The target was the uncharacterized protein YDL144C from Saccharomyces cerevisiae.

Target sequence: MSRILVIGAGGVGVITALSLWLKKESDVSLVVRSDYDRVLKHGYTIESCDYGRLEGWRPHHIYSSVEDAASAADNQGYNYIVVTTKNIIDGPVNSRVSNIIRPVLEKNKELHGPQLTTHILLVQNGIDIEKEIWAEFPREQYRYTVLSGIQLIGSTKIGSGHISQVGQDHLSCGAFDPQDAAAIQAANDFVRMYSNEGQNFVEFDPRVRYSRWKKLLYNAAINTSTALVGLDVPRCLEFGVNKKSTEIEVFHPAMREIIAIAASEGIIIEEEFITMFTEITRKKVFKPSMCVDCEKGQLMELEVILGNPIRIAKRNGVATPTLSILYNLLVLVQAKLKERKGLLKFDEKTATLVDE

Starting nanobody sequence: EVQLVESGGGLVKPGGSLRLSCAASGFTFSDYAAAWFRQAPGKEREFVSAISSGGRTVYADSVKGRFTISRDNAKNSLYLQMNSLRAEDTAVYYCAAKTPKTWKYGQYDYWGQGTLVTVSS

In silico complex, binder last:
């Protein structure tokens, strides 16, 4: 029976833990930060379009921190680490994925040495998100694989210990290195452990990089634009000049730039997806996740969604006039959010940033 | 041993046309995405165009409508038809291929030596 640690107890993380728990093939642990005491005492209330209504639900184990999960007396090592937190690489150092997962990797190595391969599943948006893991954990010292999870789900924490899922759970899981047989096997095993016979949709993804670049058309054009202006998608489309300028002058050019960047990396995305992603939420009055994060005063996944593709574009000589404007304006929005959180200080007497 | 060899470069007047070829050997070209990049003197290498194994194409905005990428899988060859050439198209043009079995990072896996295109009066 696989021992699985789910890190992040937002809407995505809790539903991930629930799906694995329902399958009854895994020992499921969840790191529950701010809601720990509430969930310990009362469990979760979950209203799920896929899994039904549950009250008083807990996974097999809950912990208040990753450090506590790693140091637990009954910890026999985790086979999977499932990371569902936002990936804010320009944020606090302790929020970096490598720092979040390090206590578990060190403990697994202490308990089992090379006999346990740790499968690190990144259920996060963006491109190049796996690079930090490979850079920070030399393969000479650590036994692990890195897996990609692309989850399309409408799941939100609506209160302490209360999760509402209104969008069906779709998960695509694959190996970042398609030539790593252990990673491919681990991804297929995760698909089996996560699948709940028609209650969700989960599949093995043989082309992880293609899938992440394709999803980036939506994230880099629409998530970013809606976050910048604080509007849902239908409003962005209807409020444009002649009801057309948003898609013609913003969404489509941004998506074409992503397609060119992906092509400069050898990944060919069909132009038909520009229309598909523009239309998929035209009539759905909701705000994409980056817009929601921004409105909650939370830092955005700006670097993995825009910064990383722009850096690739610069390296490969791809022009990105639309993406660059979006990025530089959102850098200002991110700085405003950081200032409100005390992570950035501006000296109004000198009109300069205070050095760290 | 994988090899990509470009040919067809030369001197051409503005508004003229030129056809570049890239011969691939040492691998099954039909399985690979392929691309053209170029590097002008004193500038960084830039993406020009790519074509999937199935024939779908992508172009940089600066060449769209003027350049046409194509492939002949039976001949293991990649082509770039360049029309309406401008002085700013002057560069060394590189052929590149990406294995479908890779990859972690980076651009294309295999690169040619380049062929010089000069657009000048």
């Amino acid at each position: 029976m696989s021992r699985i640690l789910v890190i992040g107890a937002g809407g995505v993380g809790v539903i991930t833990a629930l799906s694995l728990w329902l399958k009854k093939e895994s020992d499921v642990s969840l790191v529950v930060r701010s809601d720990y005491d509430r969930v310990l005492k009362h469990g979760y209330t979950i209203e799920s379009c896929d899994y039904g209504r549950l009250e008083g639900w807990r996974p097999h184990h809950i912990y208040s921190s990753v450090e506590d999960a790693a140091s637990a007396a009954d910890n026999q090592g985790y086979n999977y680490i499932v990371v569902t937190t936002k990936n804010i690489i320009d944020g606090p150092v302790n929020s970096r994925v490598s720092n979040i997962i390090r206590p578990v990797l060190e403990k697994n190595k202490e308990l089992h040495g090379p006999q346990l391969t740790t499968h690190i599943l990144l259920v996060q948006n963006g491109i190049d998100i796996e690079k930090e893991i490979w850079a920070e954990f030399p393969r000479e010292q650590y036994r692990y694989t890195v897996l990609s999870g692309i989850q399309l789900i409408g799941s939100t924490k609506i209160g302490s210990g209360h999760i509402s899922q209104v969008g069906q759970d779709h998960l695509s899981c694959g190996a970042f290195d398609p030539q790593d047989a252990a990673a491919i096997q681990a991804a297929n095993d995760f698909v089996r452990m996560y699948s709940n016979e028609g209650q969700n949709f989960v599949e093995f993804d043989p082309r992880v990089r293609y899938s992440r670049w394709k999803k980036l058309l939506y994230n880099a054009a629409i998530n970013t634009s809606t976050a910048l202006v604080g509007l849902d998608v239908p409003r962005c489309l209807e409020f444009g000049v002649n009801k057309k300028s948003t898609e013609i002058e913003v969404f489509h050019p941004a998506m074409r730039e992503i397609i060119a960047i992906a092509a400069s990396e050898g990944i060919i995305i069909e132009e038909e997806f520009i229309t598909m992603f523009t239309e998929i939420t035209r009539k759905k009055v909701f705000k994409p996740s980056m817009c929601v994060d921004c409105e909650k005063g939370q830092l955005m996944e700006l670097e993995v969604i825009l910064g990383n593709p722009i850096r690739i574009a610069k390296r490969n000589g791809v022009a990105t006039p639309t993406l660059s404007i979006l990025y530089n304006l959102l850098v200002l929005v991110q700085a405003k959010l950081k200032e409100r959180k005390g992570l950035l200080k501006f000296d109004e007497k000198t009109a300069t940033l205070v050095d760290e | 041993e994988v090899q990509l060899v470009e040919s067809g470069g030369g001197l051409v007047k503005p508004g003229g046309s030129l056809r570049l070829s890239c011969a691939a050997s040492g691998f099954t070209f039909s399985d690979y995405a392929a691309a053209w990049f170029r590097q002008a003197p004193g500038k960084e290498r830039e993406f020009v165009s790519a074509i999937s194994s199935g024939g779908r194409t992508v172009y940089a905005d600066s060449v769209k409508g003027r350049f046409t990428i194509s492939r002949d899988n039976a001949k293991n060859s990649l082509y770039l038809q360049m029309n309406s050439l401008r002085a700013e198209d002057t560069a060394v043009y590189y052929c590149a291929a990406k294995t479908p079995k890779t990859w972690k990072y980076g651009q294309y896996d295999y690169w040619g030596q380049g062929t010089l295109v000069t657009v000048s009066s």

All structures here were predicted, and each verdict on binding came from scoring a modelled interface, with nothing measured.

The first mutant, Trp103Tyr/Tyr108Trp, was predicted to boost binding. Both swaps lay in CDR3. Trp103 had only grazed the target's Phe176, Pro178 and Arg209, whereas the smaller tyrosine settled against target Trp134 and Asp177. Tyr108 had hydrogen-bonded to the target backbone at Ala263 and Gly266; tryptophan bonded to the backbone of Ser264 instead and spread its broader ring from Ser264 to Gly266. Neither swap could be credited alone, and both were carried forward in the new incumbent, the best design so far.

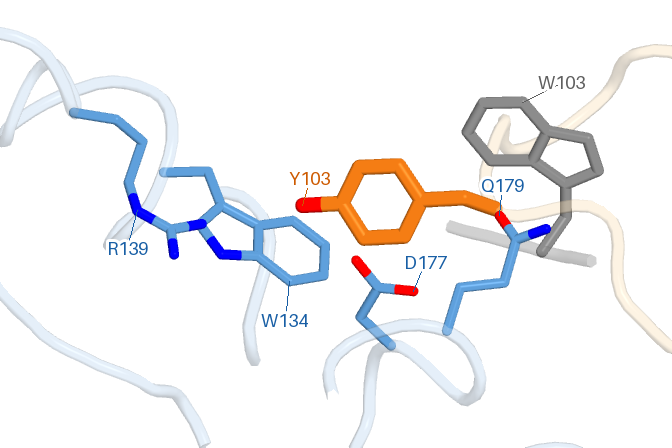
Trp103Tyr is shown with the old side chain in gray, the new one in orange and target Trp134, Arg139, Asp177 and Gln179 in blue. Dashes in these pictures mark polar contacts in a single prediction; the description keeps to bonds found in a majority of the models.

Lys98Ser/Tyr103Trp/Gly106Tyr was far inferior by the score and was discarded. In the incumbent's CDR3, Lys98 and the backbone of Gly106 both hydrogen-bonded to target Glu265, while Tyr103 rested on target Trp134. The mutant could not be placed reliably on the target, leaving no new contacts to inspect. Serine may have been too short to replace the lysine's bond, but three simultaneous swaps left the cause open.

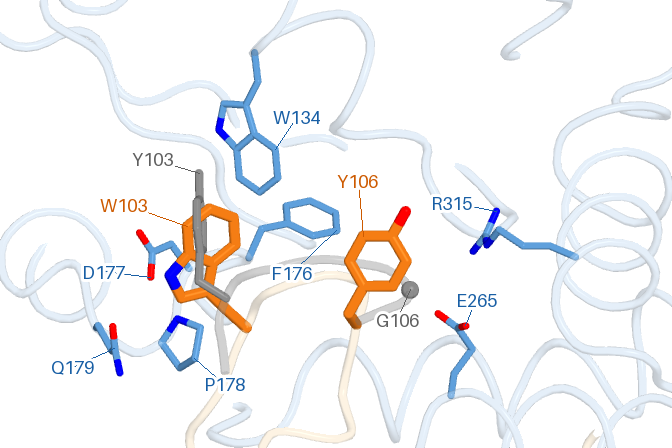
Tyr103Trp and Gly106Tyr are shown among target residues including Trp134, Asp177, Glu265 and Arg315.

Ser52Thr/Tyr105Trp was predicted to diminish binding sharply, so the incumbent stayed. Ser52 in CDR2 had sat against target Ile268, and Tyr105 in CDR3 had hydrogen-bonded to target Glu130 while leaning on Lys131 and Trp134 of the same helix. Again no trustworthy binding mode emerged. Threonine's extra methyl could have crowded a snug spot, although this pair did not separate that effect from the change of ring.

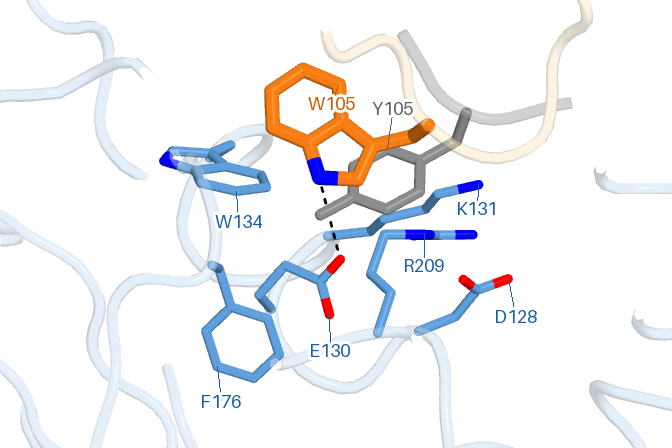
Tyr105Trp is shown beside target Asp128, Glu130, Lys131 and Trp134.

Next came Arg56Tyr/Lys101Leu/Lys104Gln, which was slightly inferior by the score. Arg56 in CDR2 had formed a salt bridge with target Glu272. Tyrosine replaced it with hydrogen bonds to that glutamate and the backbone of target Glu271, and lay against the neighbouring Ile268 and Glu270. CDR3 positions 101 and 104 only brushed the target before and after. A positive charge may have suited this acidic stretch better than a neutral ring, but the difference was small and shared among three swaps. None was kept.

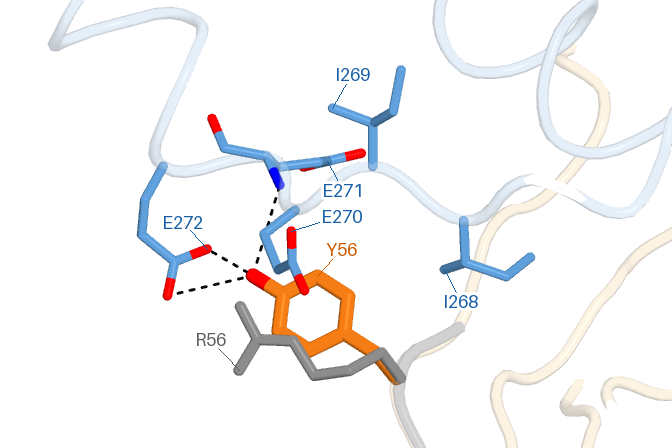
Arg56Tyr is shown along the target stretch from Ile268 to Glu272.

Asp61Glu/Thr99Asn/Lys104Arg/Tyr105Trp was predicted to be slightly helpful, and all four swaps entered the incumbent. Framework position 61 and CDR3 position 99 had no lasting contact with the target in either form, and Arg104 lost the lysine's faint touch on target Arg209. Trp105 stayed on target Trp134 but gave up the tyrosine's contacts with Glu130 and Lys131. The contacts did not explain the gain. Since tryptophan was tolerated here, however, Ser52Thr became the likelier cause of the earlier collapse.

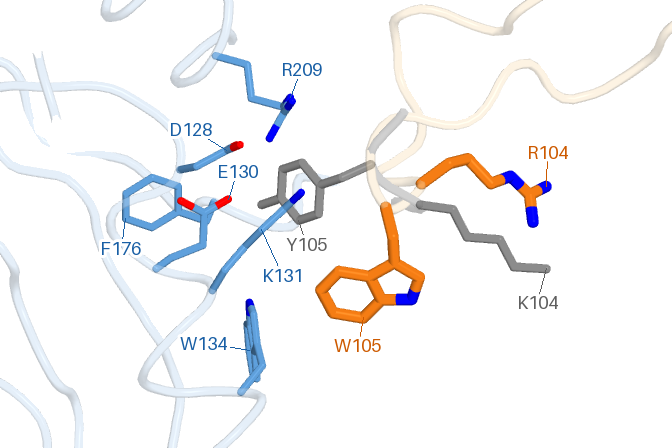
Tyr105Trp and Lys104Arg are shown with target Glu130, Lys131, Trp134 and Arg209.

The single swap Trp108Gln was predicted to be harmless but offered no gain, and the tryptophan was retained. Glutamine preserved the hydrogen bond to the backbone of target Ser264 while losing the ring's packing over Ser264 to Gly266. Elsewhere, binder Ala33, Phe37 and Val58 picked up contacts, and the salt bridge from binder Lys64 to target Glu271 disappeared. Both glutamine and tryptophan carry a side-chain NH donor, which may have been all this position needed.

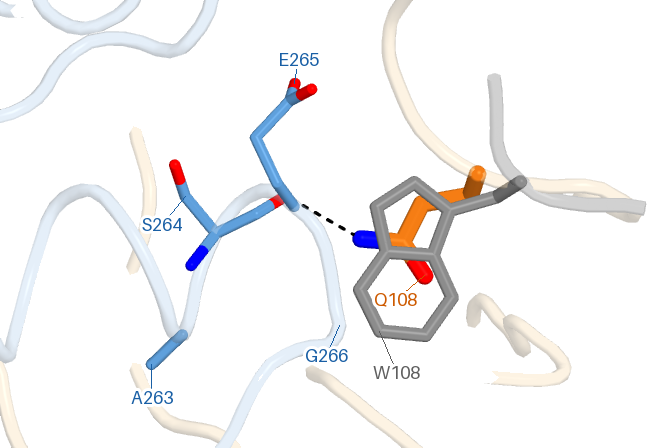
Trp108Gln is shown next to target Ala263, Ser264, Glu265 and Gly266.

Reverting the framework with Glu61Asp was predicted to diminish binding slightly, so Glu61 remained. Neither acid engaged the target steadily. The model lost a backbone hydrogen bond between binder Phe47 and target Gly317, along with binder Lys64's salt bridge, and gained some packing elsewhere. That bridge had just been lost without cost in the preceding mutant, so it was a poor explanation; any effect was probably indirect.

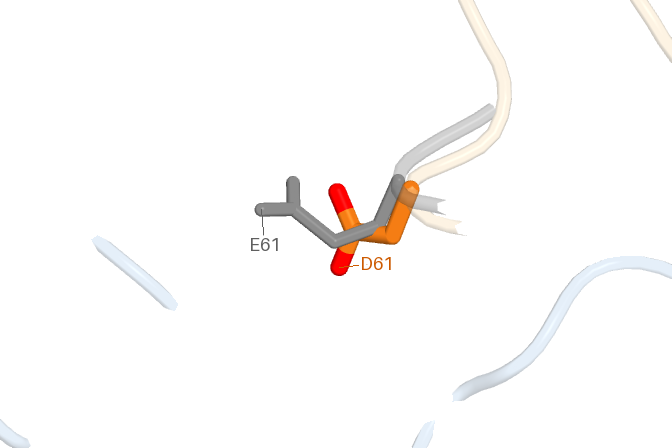
Glu61Asp is shown with no target residue near enough to be drawn.

Another reversion, Trp105Tyr, was level with the incumbent by the score and was not adopted. Where tryptophan had rested on target Trp134, tyrosine lay against Glu130 and Lys131 and regained its hydrogen bond to the glutamate. The binder's backbone at Arg104 and Gly106 also formed bonds to target Arg209 and Glu265, respectively, while a few other contacts dropped away. The two aromatics appeared to be comparable ways of covering this helix.

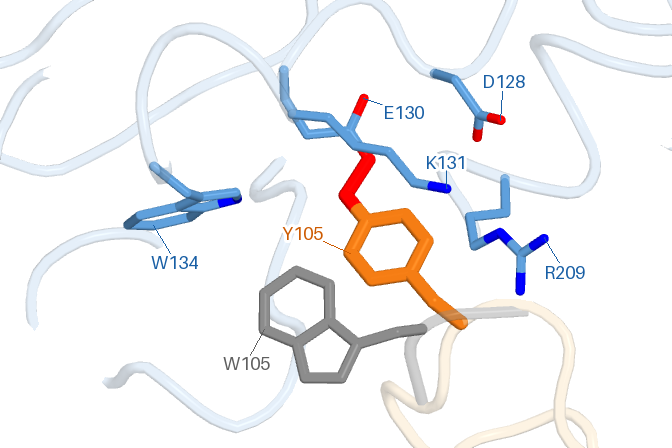
Trp105Tyr is shown with target Asp128, Glu130, Lys131, Trp134 and Arg209.

Ala33Val/Arg104Lys/Gly106His was superior by the score and became the incumbent. In CDR1, Ala33 had scarcely reached target Gly266, whereas valine's branched hydrocarbon met both Gly266 and Ile268. Gly106, with no side chain, had only skimmed target Glu265. Histidine there hydrogen-bonded to target Asp128 and Glu265 and fitted against Ile312 and Arg315, as a flat ring with polar nitrogens is well equipped to do. The restored Lys104 made a backbone hydrogen bond to target Arg209. Filling two underused sites plausibly drove the gain, though the contributions were not separated.

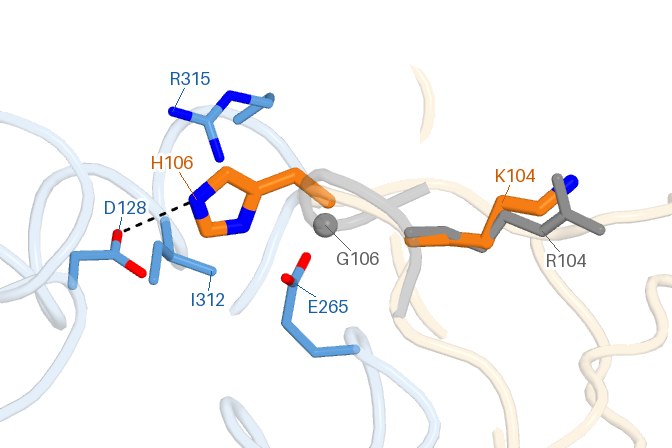
Gly106His and Arg104Lys are shown with target Asp128, Glu265, Ile312 and Arg315.

Ala34Met/Glu61Asp left predicted binding essentially unchanged, and the incumbent stood. Neither CDR1 position 34 nor framework position 61 held a stable contact with the target before or after. The result also suggested that the earlier preference for glutamate at 61 was marginal or depended on its surroundings.

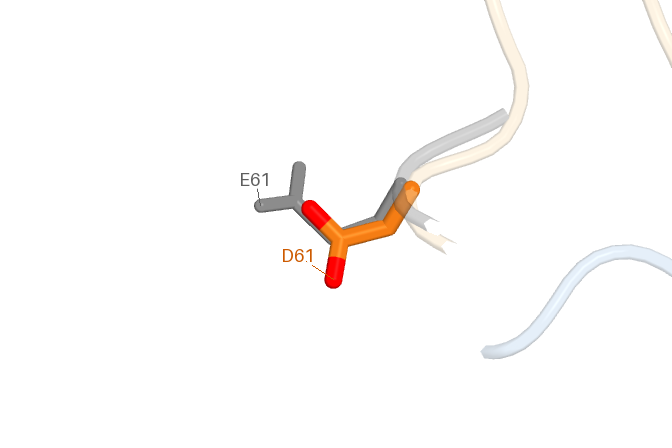
Glu61Asp is shown in the framework, with no target residue within drawing range.

On its own, Tyr103Trp was predicted to be harmless, though it did not displace the incumbent. By now Tyr103 hydrogen-bonded to target Glu130 and Trp134 and nestled among Phe176, Asp177, Pro178 and Arg209. Tryptophan lost those bonds but still pressed on Trp134, Pro178 and Arg209, and binder His106 gained a bond to target Arg315. A large aromatic face therefore seemed more important than the hydroxyl. This also cautioned against attributing the first mutant's gain to position 103 alone.

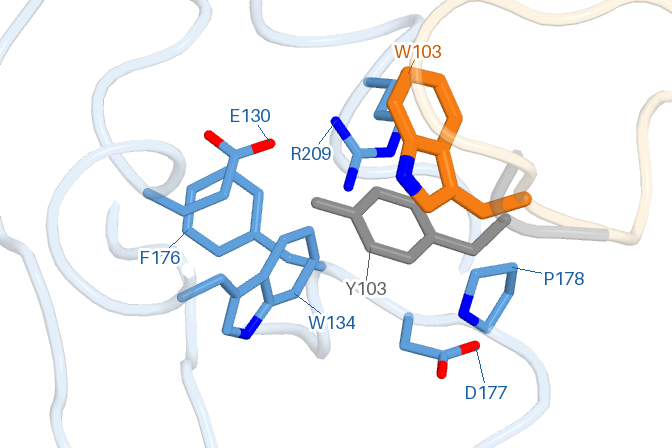
Tyr103Trp is shown among target Glu130, Trp134, Phe176, Asp177, Pro178 and Arg209.

With Ala60Val/Glu61Asp/His106Tyr the score was again about even, and the swaps were not carried forward. The two framework positions stayed out of steady contact. Tyr106 did much of the histidine's job, bonding to target Asp128 and lying against Ile312 and Arg315; it also reached target Lys131 and held Glu265 through its own backbone. With both Trp103 and Tyr106 now tolerated, suspicion for the second mutant's collapse fell on Lys98Ser, although the background differed and the two bulky rings might have been incompatible together.

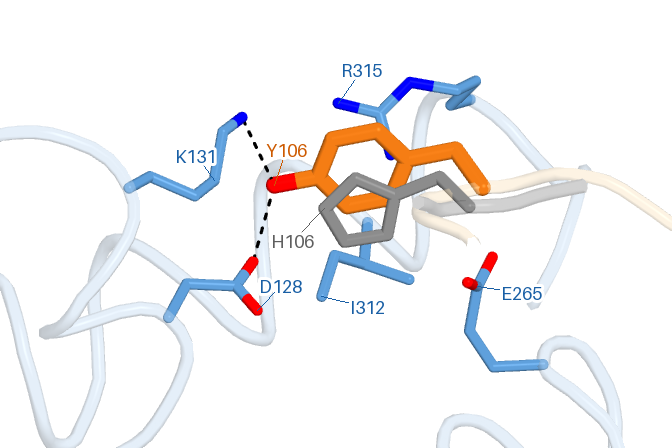
His106Tyr is shown with target Asp128, Lys131, Glu265, Ile312 and Arg315.

Tyr103His/His106Lys was predicted to be harmful and was set aside. His103 still touched target Trp134, Asp177 and Pro178 and bonded to Asp177, but it no longer reached Glu130, Phe176 or Arg209. Lys106 made no persistent contact at all, despite the target acids nearby, and binder Lys98 lost its bond to the backbone of target Glu265. A flexible positive chain was apparently no substitute for a ring at 106, though the smaller ring at 103 may have shared the blame.

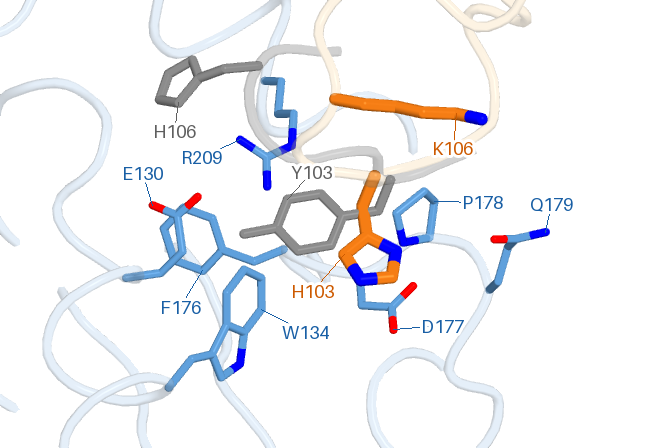
Tyr103His and His106Lys are shown with target residues including Glu130, Trp134, Asp177, Pro178 and Arg209.

Val33Ala/Val58Ile/His106Gly was predicted to diminish binding greatly and was not kept. Ala33 lost target Ile268 and hardly met Gly266, while Gly106 offered only a backbone bond to target Glu265 in place of the histidine's network. In CDR2, Ile58 kept the valine's contacts with target Ile259, Ala263 and Ile268 and added Glu271. Emptying the sites at 33 and 106 was the most natural reading of the loss, although a cost from the larger isoleucine could not be excluded.

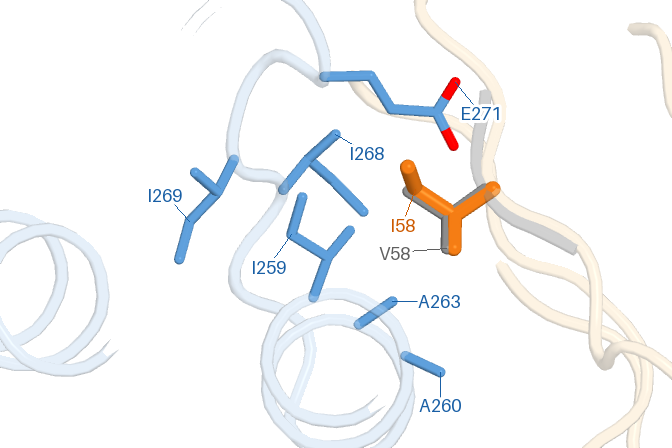
Val58Ile is shown against target Ile259, Ala260, Ala263, Ile268 and Glu271.

The best design overall was thus the incumbent established by Ala33Val/Arg104Lys/Gly106His. It differed from the start by Ala33Val/Asp61Glu/Thr99Asn/Trp103Tyr/Tyr105Trp/Gly106His/Tyr108Trp, was far superior to it by the score, and had a confidently predicted interface.

Final nanobody sequence: EVQLVESGGGLVKPGGSLRLSCAASGFTFSDYVAAWFRQAPGKEREFVSAISSGGRTVYAESVKGRFTISRDNAKNSLYLQMNSLRAEDTAVYYCAAKNPKTYKWHQWDYWGQGTLVTVSS

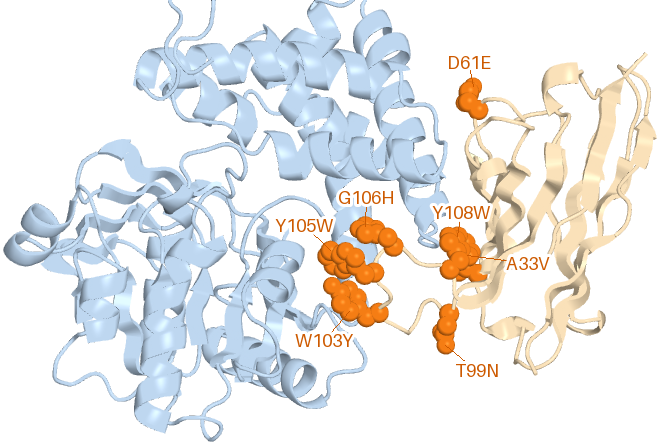
The whole final complex is shown with the target in pale blue, the binder in pale orange and the side chains that differ from the start as orange spheres.

Taken together, the predictions favored a binder that covered the target's helix and loop from Ile259 to Ile268 with closely fitting, mostly nonpolar side chains. Val33, Ser52 and Val58 did this alongside framework Phe37 and Phe47, which were never varied. At the edge of that patch, binder Arg56 and Lys64 supplied positive charge for the target's acidic Glu270 to Glu272.

In CDR3, the predictions favored tyrosine or tryptophan at both 103 and 105, around target Glu130 to Trp134, and a hydrogen-bonding ring, histidine or tyrosine, at 106 among target Asp128, Glu265, Ile312 and Arg315. Position 108 accepted tryptophan or glutamine as a donor to the backbone of target Ser264, and Lys98 bonded to the adjacent backbone at Glu265. Swaps at binder positions 34, 60 and 61 made little difference. The changes to avoid, each seen only in combination with others, were shrinking 33 and 106, pairing histidine at 103 with lysine at 106, shortening Lys98 to serine and branching Ser52 to threonine, with a weaker case against removing the charge of Arg56.